Side-chain changes in a minibinder against a Bacillota helix-turn-helix transcriptional regulator

Target, a helix-turn-helix transcriptional regulator from Bacillota (possibly a single domain of it): MKLADMAVLCHVSPSYFSRIFTKETGENFSVFIPRLKMEWAKQLLETTELSVSQISNDLGFSEPSYFIKTFKKFERITPARYRQIYQR

Starting minibinder, 70 residues: LKAKKRKLKKAIKKLKKEAKKAAKKGPTHRSIAIVAIAKYNVQVLEAVYIVAVRVEKERRERRRKKKHHN

The site was a long, mostly helical surface of the target. Its middle was hydrophobic, with M1, M6, F17, I20, F21, F32, I33 and L36. Toward one end lay W40, L44 and the loop from T48 to L50, and toward the other lay L9, C10, H11, V12 and Y16. The binder laid its second helix along this surface, while its first helix reached target H11.

The structures here were computed, and every stated effect on binding came from a calculated interface score rather than a measurement. Each step mutated one binder residue in the current lead, meaning the best design up to that point, and was compared with that lead.

1. Y40R weakened predicted binding relative to the starting design. The binder's tyrosine, on the second helix, had rested against target L36, K37 and W40. The arginine variant could not be placed reliably, so its contacts were unknown. A flexible, charged side chain was probably a poor substitute for a ring among nonpolar neighbours and a lysine.

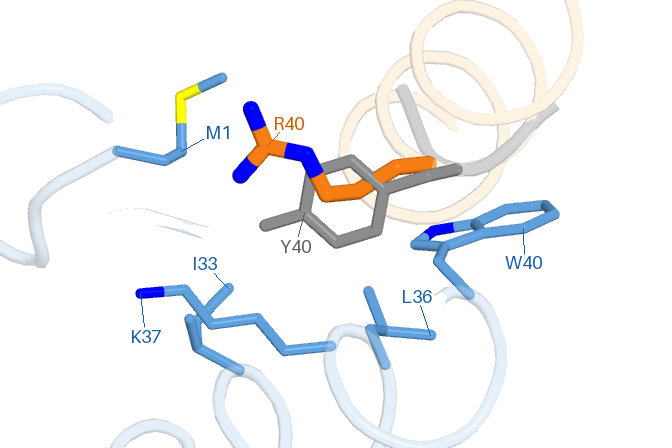
Y40R, with the old side chain in gray, the new one in orange, and target M1, I33, L36, K37 and W40 in blue. These views use one predicted model apiece and draw its polar contacts as dashes; the text follows the consensus of the predictions, so the two can differ.

2. I32V scored below the current lead. Binder I32 had leaned on T48 in the target loop, and no dependable arrangement of the complex emerged with valine. Both side chains are branched and nonpolar, so the extra carbon of isoleucine may have supplied useful reach.

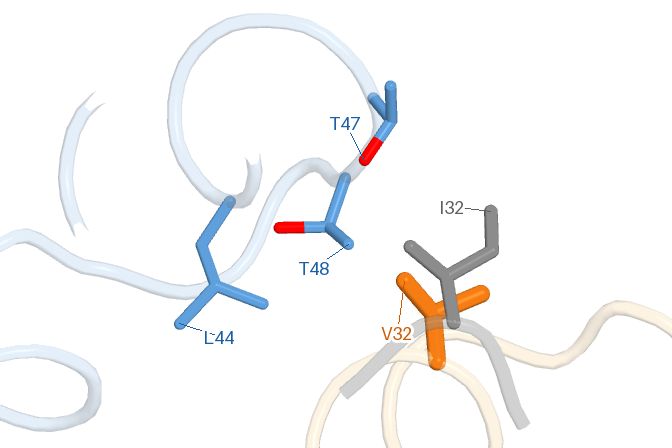
The I32V mutation beside target L44, T47 and T48.

3. With Y40W, predicted affinity decreased. The docking was too uncertain to show whether the contacts with target L36, K37 and W40 survived. Aromatic character alone was apparently not enough: the larger ring may have fitted poorly, or the tyrosine hydroxyl may have mattered.

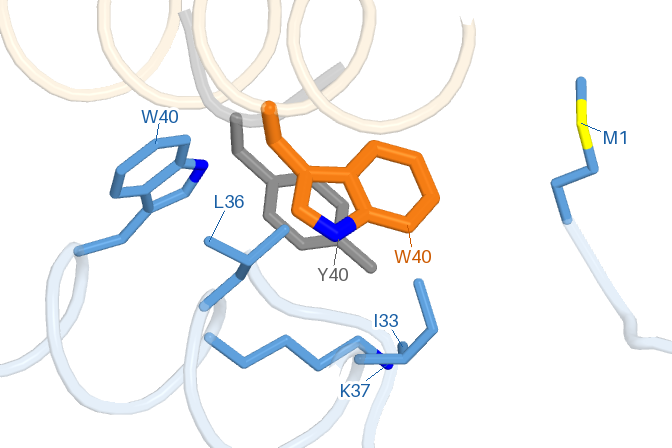
Binder mutation Y40W among target M1, I33, L36, K37 and W40.

4. V44I left the score about level and was not kept. Valine had touched target M1 and I33, whereas isoleucine touched L36. Binder L1, A33 and Y40 gained contacts with target C10, L50 and L59, respectively, while binder I37 lost target L59 and binder V48 lost target F17. The gains and losses seemed to cancel.

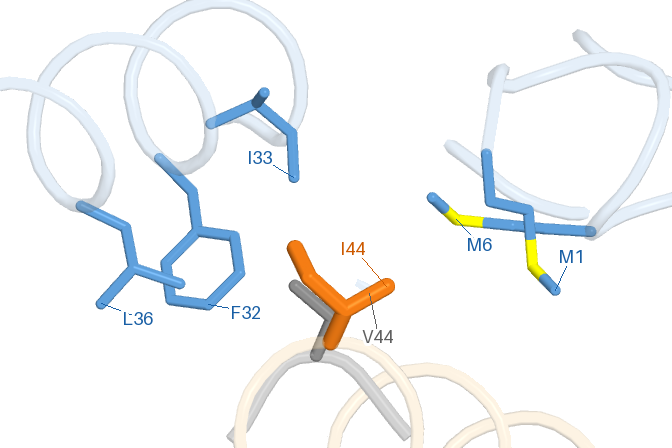
V44I with target M1, M6, F32, I33 and L36.

5. V55N was predicted to destabilize the complex. The valine had sat against target V12 and Y16, and the asparagine variant gave no trustworthy binding geometry. An amide needs hydrogen-bond partners to replace the water it sheds, and this largely nonpolar patch may have offered too few.

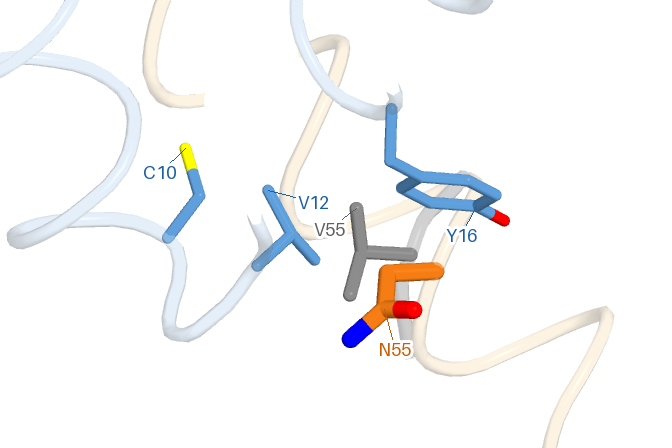
V55N next to target C10, V12 and Y16.

6. V44P was inferior by the score. Valine had packed against target M1 and I33, but the proline variant's position on the target was unresolved. Proline lacks the backbone NH that a helix uses for hydrogen bonding, so distortion of the main binding helix was a likely cause.

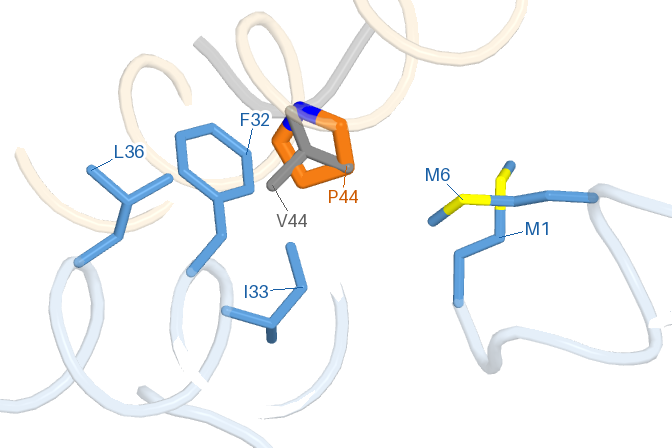
V44P shown with target M1, M6, F32, I33 and L36.

7. H29D made predicted binding much stronger, and this variant became the current lead. Histidine had contacted target T48, E49 and L50 and hydrogen-bonded to the E49 backbone. Aspartate kept a hydrogen bond to that backbone and the packing against T48 and L50, so the contacts alone did not explain so large a gain. Plausibly the carboxylate was a better partner for a backbone NH. A negative charge also tends to suit the beginning of a helix, where this residue sat.

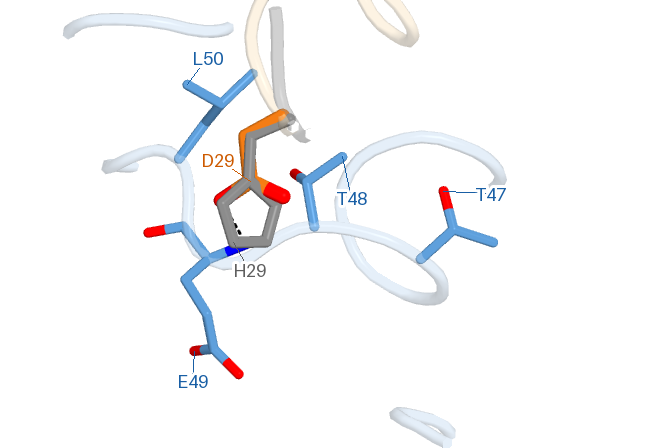
H29D at target T47, T48, E49 and L50.

8. K39V, made on the H29D lead, scored far below it. Lysine had lain against target W40, but valine turned up beside target M1, M6 and F21, in another part of the site. Binder Q43 also lost its packing on target W40, and binder L45 left target M1. This suggested that the binder had shifted, perhaps because a short, branched residue could not cover the tryptophan as the long lysine chain had.

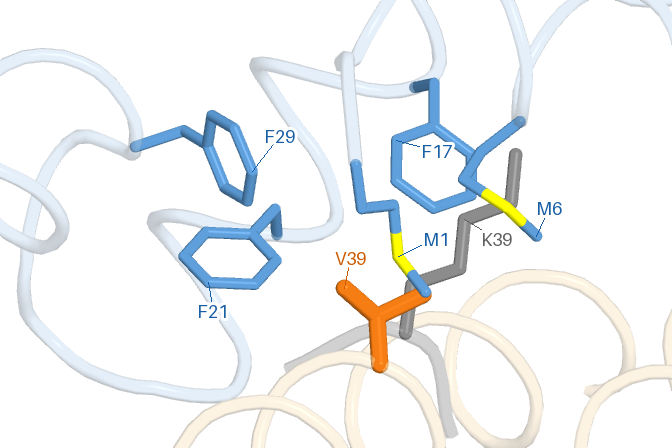
K39V, with the old binder overlaid on the new pose, near target M1, M6, F17, F21 and F29.

9. K4A increased predicted affinity, making H29D/K4A the current lead. On the first helix, lysine had rested on target H11. Alanine met target L9 instead, and binder K7 gained a contact with the same leucine. The small, helix-favoring side chain may have let this helix settle more comfortably against the edge of the site.

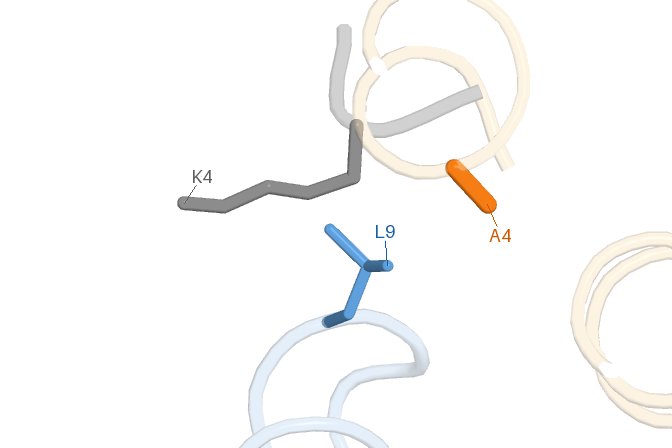
K4A and target L9, with the old binder superimposed on the new pose.

10. A36G gave weaker predicted binding than H29D/K4A. The alanine methyl had fitted against target W40 and L44, while glycine only grazed W40. Packing of binder I37 on target L59 and of binder Q43 on target W40 also disappeared. Removing the methyl probably left a gap and loosened the helix.

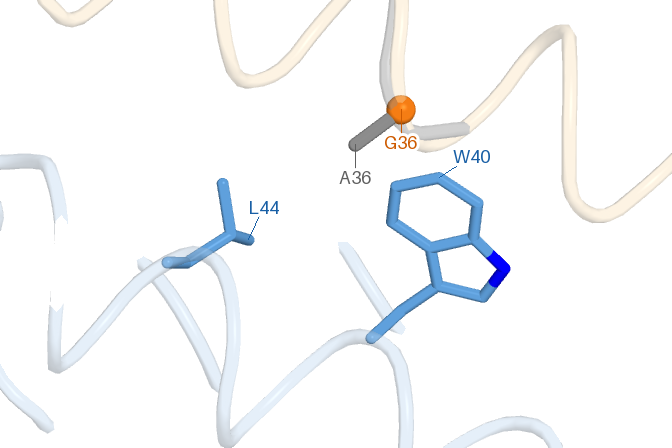
A36G facing target W40 and L44.

11. Q43V was predicted to destabilize the complex greatly. Glutamine had packed against target L36 and W40 and formed a hydrogen bond to W40, whereas valine retained only L36. Binder D29 gained packing on target E49, but binder A36 and I37 lost target L44 and L59, respectively. Valine has neither the length nor the polar tip of glutamine, which likely cost the hold on the tryptophan.

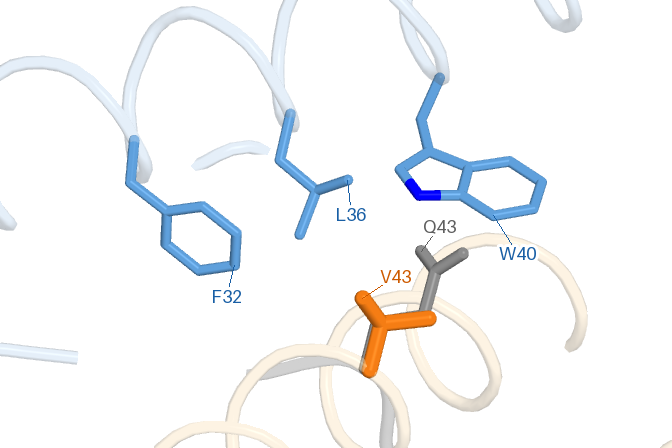
Q43V alongside target F32, L36 and W40.

12. V51M scored below the current lead. Valine had nestled among target C10, F17, I20 and F21. Methionine kept both phenylalanines but exchanged C10 and I20 for E24. Binder V48 moved from target F17 to L9, while binder A4 lost target L9 and binder A47 lost target F21. The longer chain seemed to overshoot a spot suited to a compact residue and to disturb its neighbours.

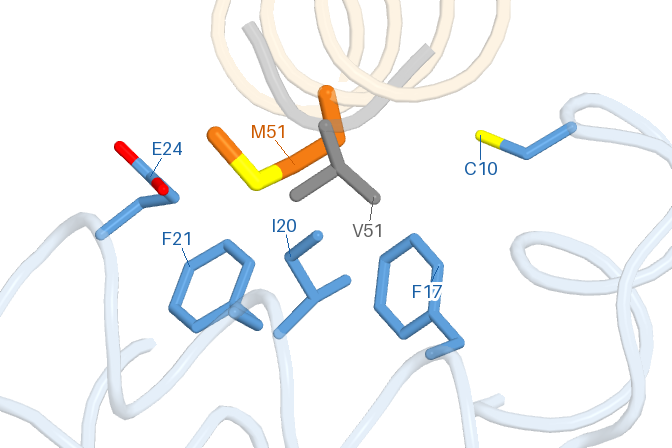
V51M among target C10, F17, I20, F21 and E24.

13. With Q43Y, predicted affinity decreased sharply. Tyrosine lay against target F32 and L36, giving up both the packing and the hydrogen bond that glutamine had made with W40. The contacts elsewhere changed just as they had with Q43V. A smaller and a larger replacement had now both lost target W40, which pointed to that interaction as the source of glutamine's value.

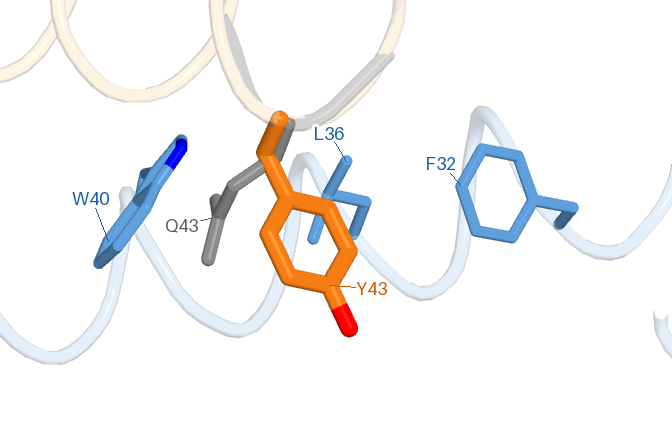
Q43Y with target F32, L36 and W40.

14. V55I made no appreciable difference to predicted binding, so valine stayed. In the current lead it touched only target V12, while isoleucine also reached C10, Y16 and I20. Binder R59 gained a hydrogen bond to the target C10 backbone, and binder I50 lost target E24. There was apparently room for a larger nonpolar residue, but wider contact did not translate into a better score.

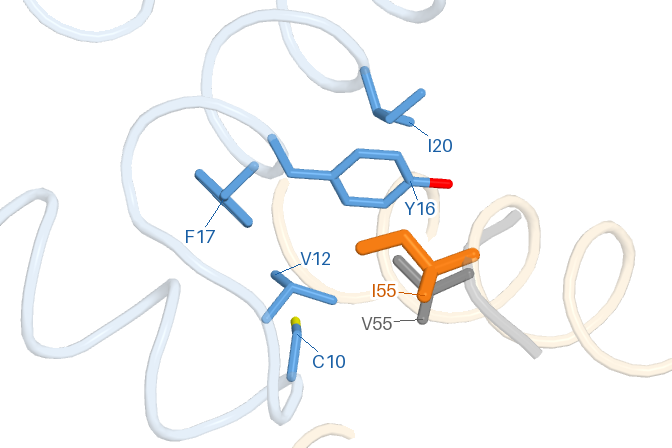
V55I near target C10, V12, Y16, F17 and I20.

15. V44P, this time on the H29D/K4A lead, was far inferior by the score. Proline kept valine's contacts with target M1 and I33 and added L36, and binder D29 and V55 gained packing on target E49 and Y16. However, binder A4, I37 and N41 lost target L9, L59 and M1, respectively. Changes at both ends of the interface fitted the idea of a distorted helix, even with local packing preserved.

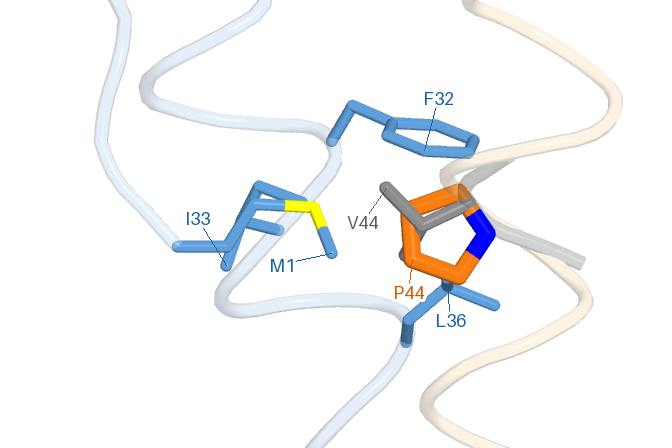
V44P beside target M1, F32, I33 and L36.

16. A33W made predicted binding much weaker. Alanine had only brushed target L44, L50 and D58, and the tryptophan variant yielded no reliable model of the complex. Light contact need not mean an open pocket, and the space here was probably too tight for an indole ring.

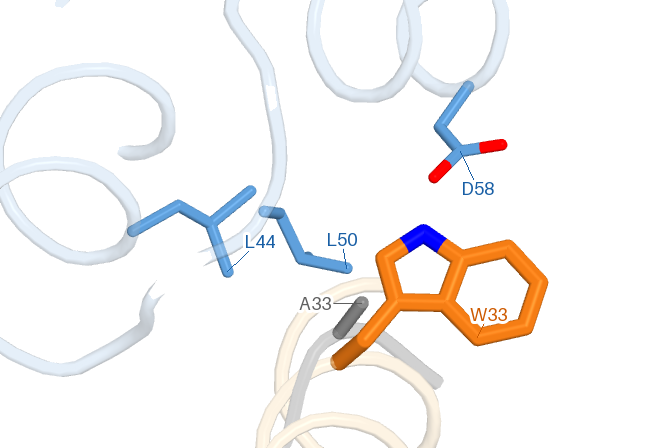
A33W facing target L44, L50 and D58.

17. E58Y scored on a par with the current lead and was not carried forward. The glutamate's hydrogen bond to target Y16 gave way to tyrosine packing against target I20, and binder I50 lost target E24. The exchange of a polar contact for a nonpolar one appeared roughly even.

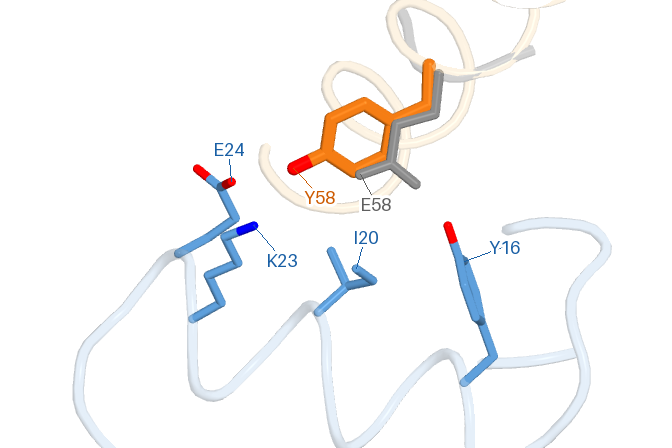
E58Y with target Y16, I20, K23 and E24.

18. A3Y left predicted affinity essentially unchanged, and alanine was retained. This first-helix residue had been in marginal contact with target L9. Tyrosine reached target H11, but binder A4 lost its contact with target L9, possibly offsetting any benefit.

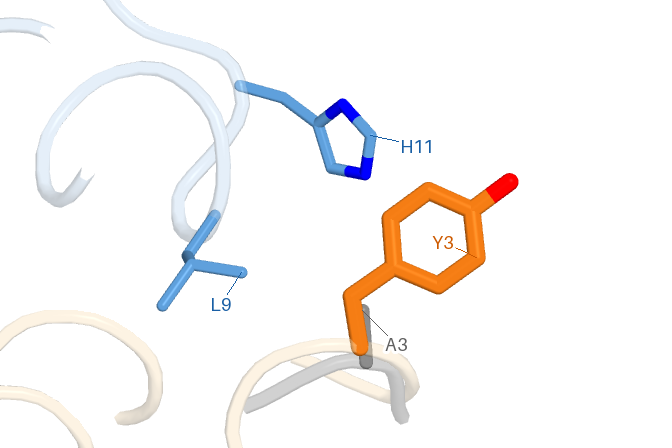
A3Y next to target L9 and H11.

The best design overall was H29D/K4A, which scored far above the start and had a confidently predicted interface: LKAAKRKLKKAIKKLKKEAKKAAKKGPTDRSIAIVAIAKYNVQVLEAVYIVAVRVEKERRERRRKKKHHN

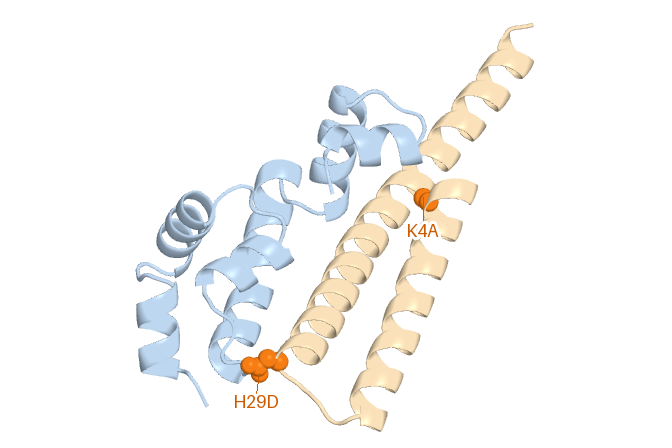
The whole final complex, with the target in pale blue, the binder in pale orange, and the side chains of binder A4 and D29 as orange spheres.

The predictions favored a binder with an unbroken helix carrying compact nonpolar residues across the target's hydrophobic middle. Binder V44 met target M1 and I33, V51 sat among target C10, F17, I20 and F21, and V55 met target V12. Isoleucine was tolerated at binder positions 44 and 55. Binder L45, A47 and V48 completed this face but were not varied.

Around target W40, the preferred binder residues were a small alanine at 36, a long lysine at 39, a tyrosine at 40 and a hydrogen-bonding glutamine at 43. At the target's T48 to L50 loop, the score favored aspartate over histidine at binder position 29, the largest gain seen, and isoleucine over valine at 32. On the first helix it favored alanine at 4, against target L9, while tyrosine at binder positions 3 or 58 made little difference.

The changes to avoid in the binder, by these predictions, were proline at 44, glycine at 36, added bulk or length at 33 and 51, asparagine at 55, and replacements that disturbed the residues gathered around target W40.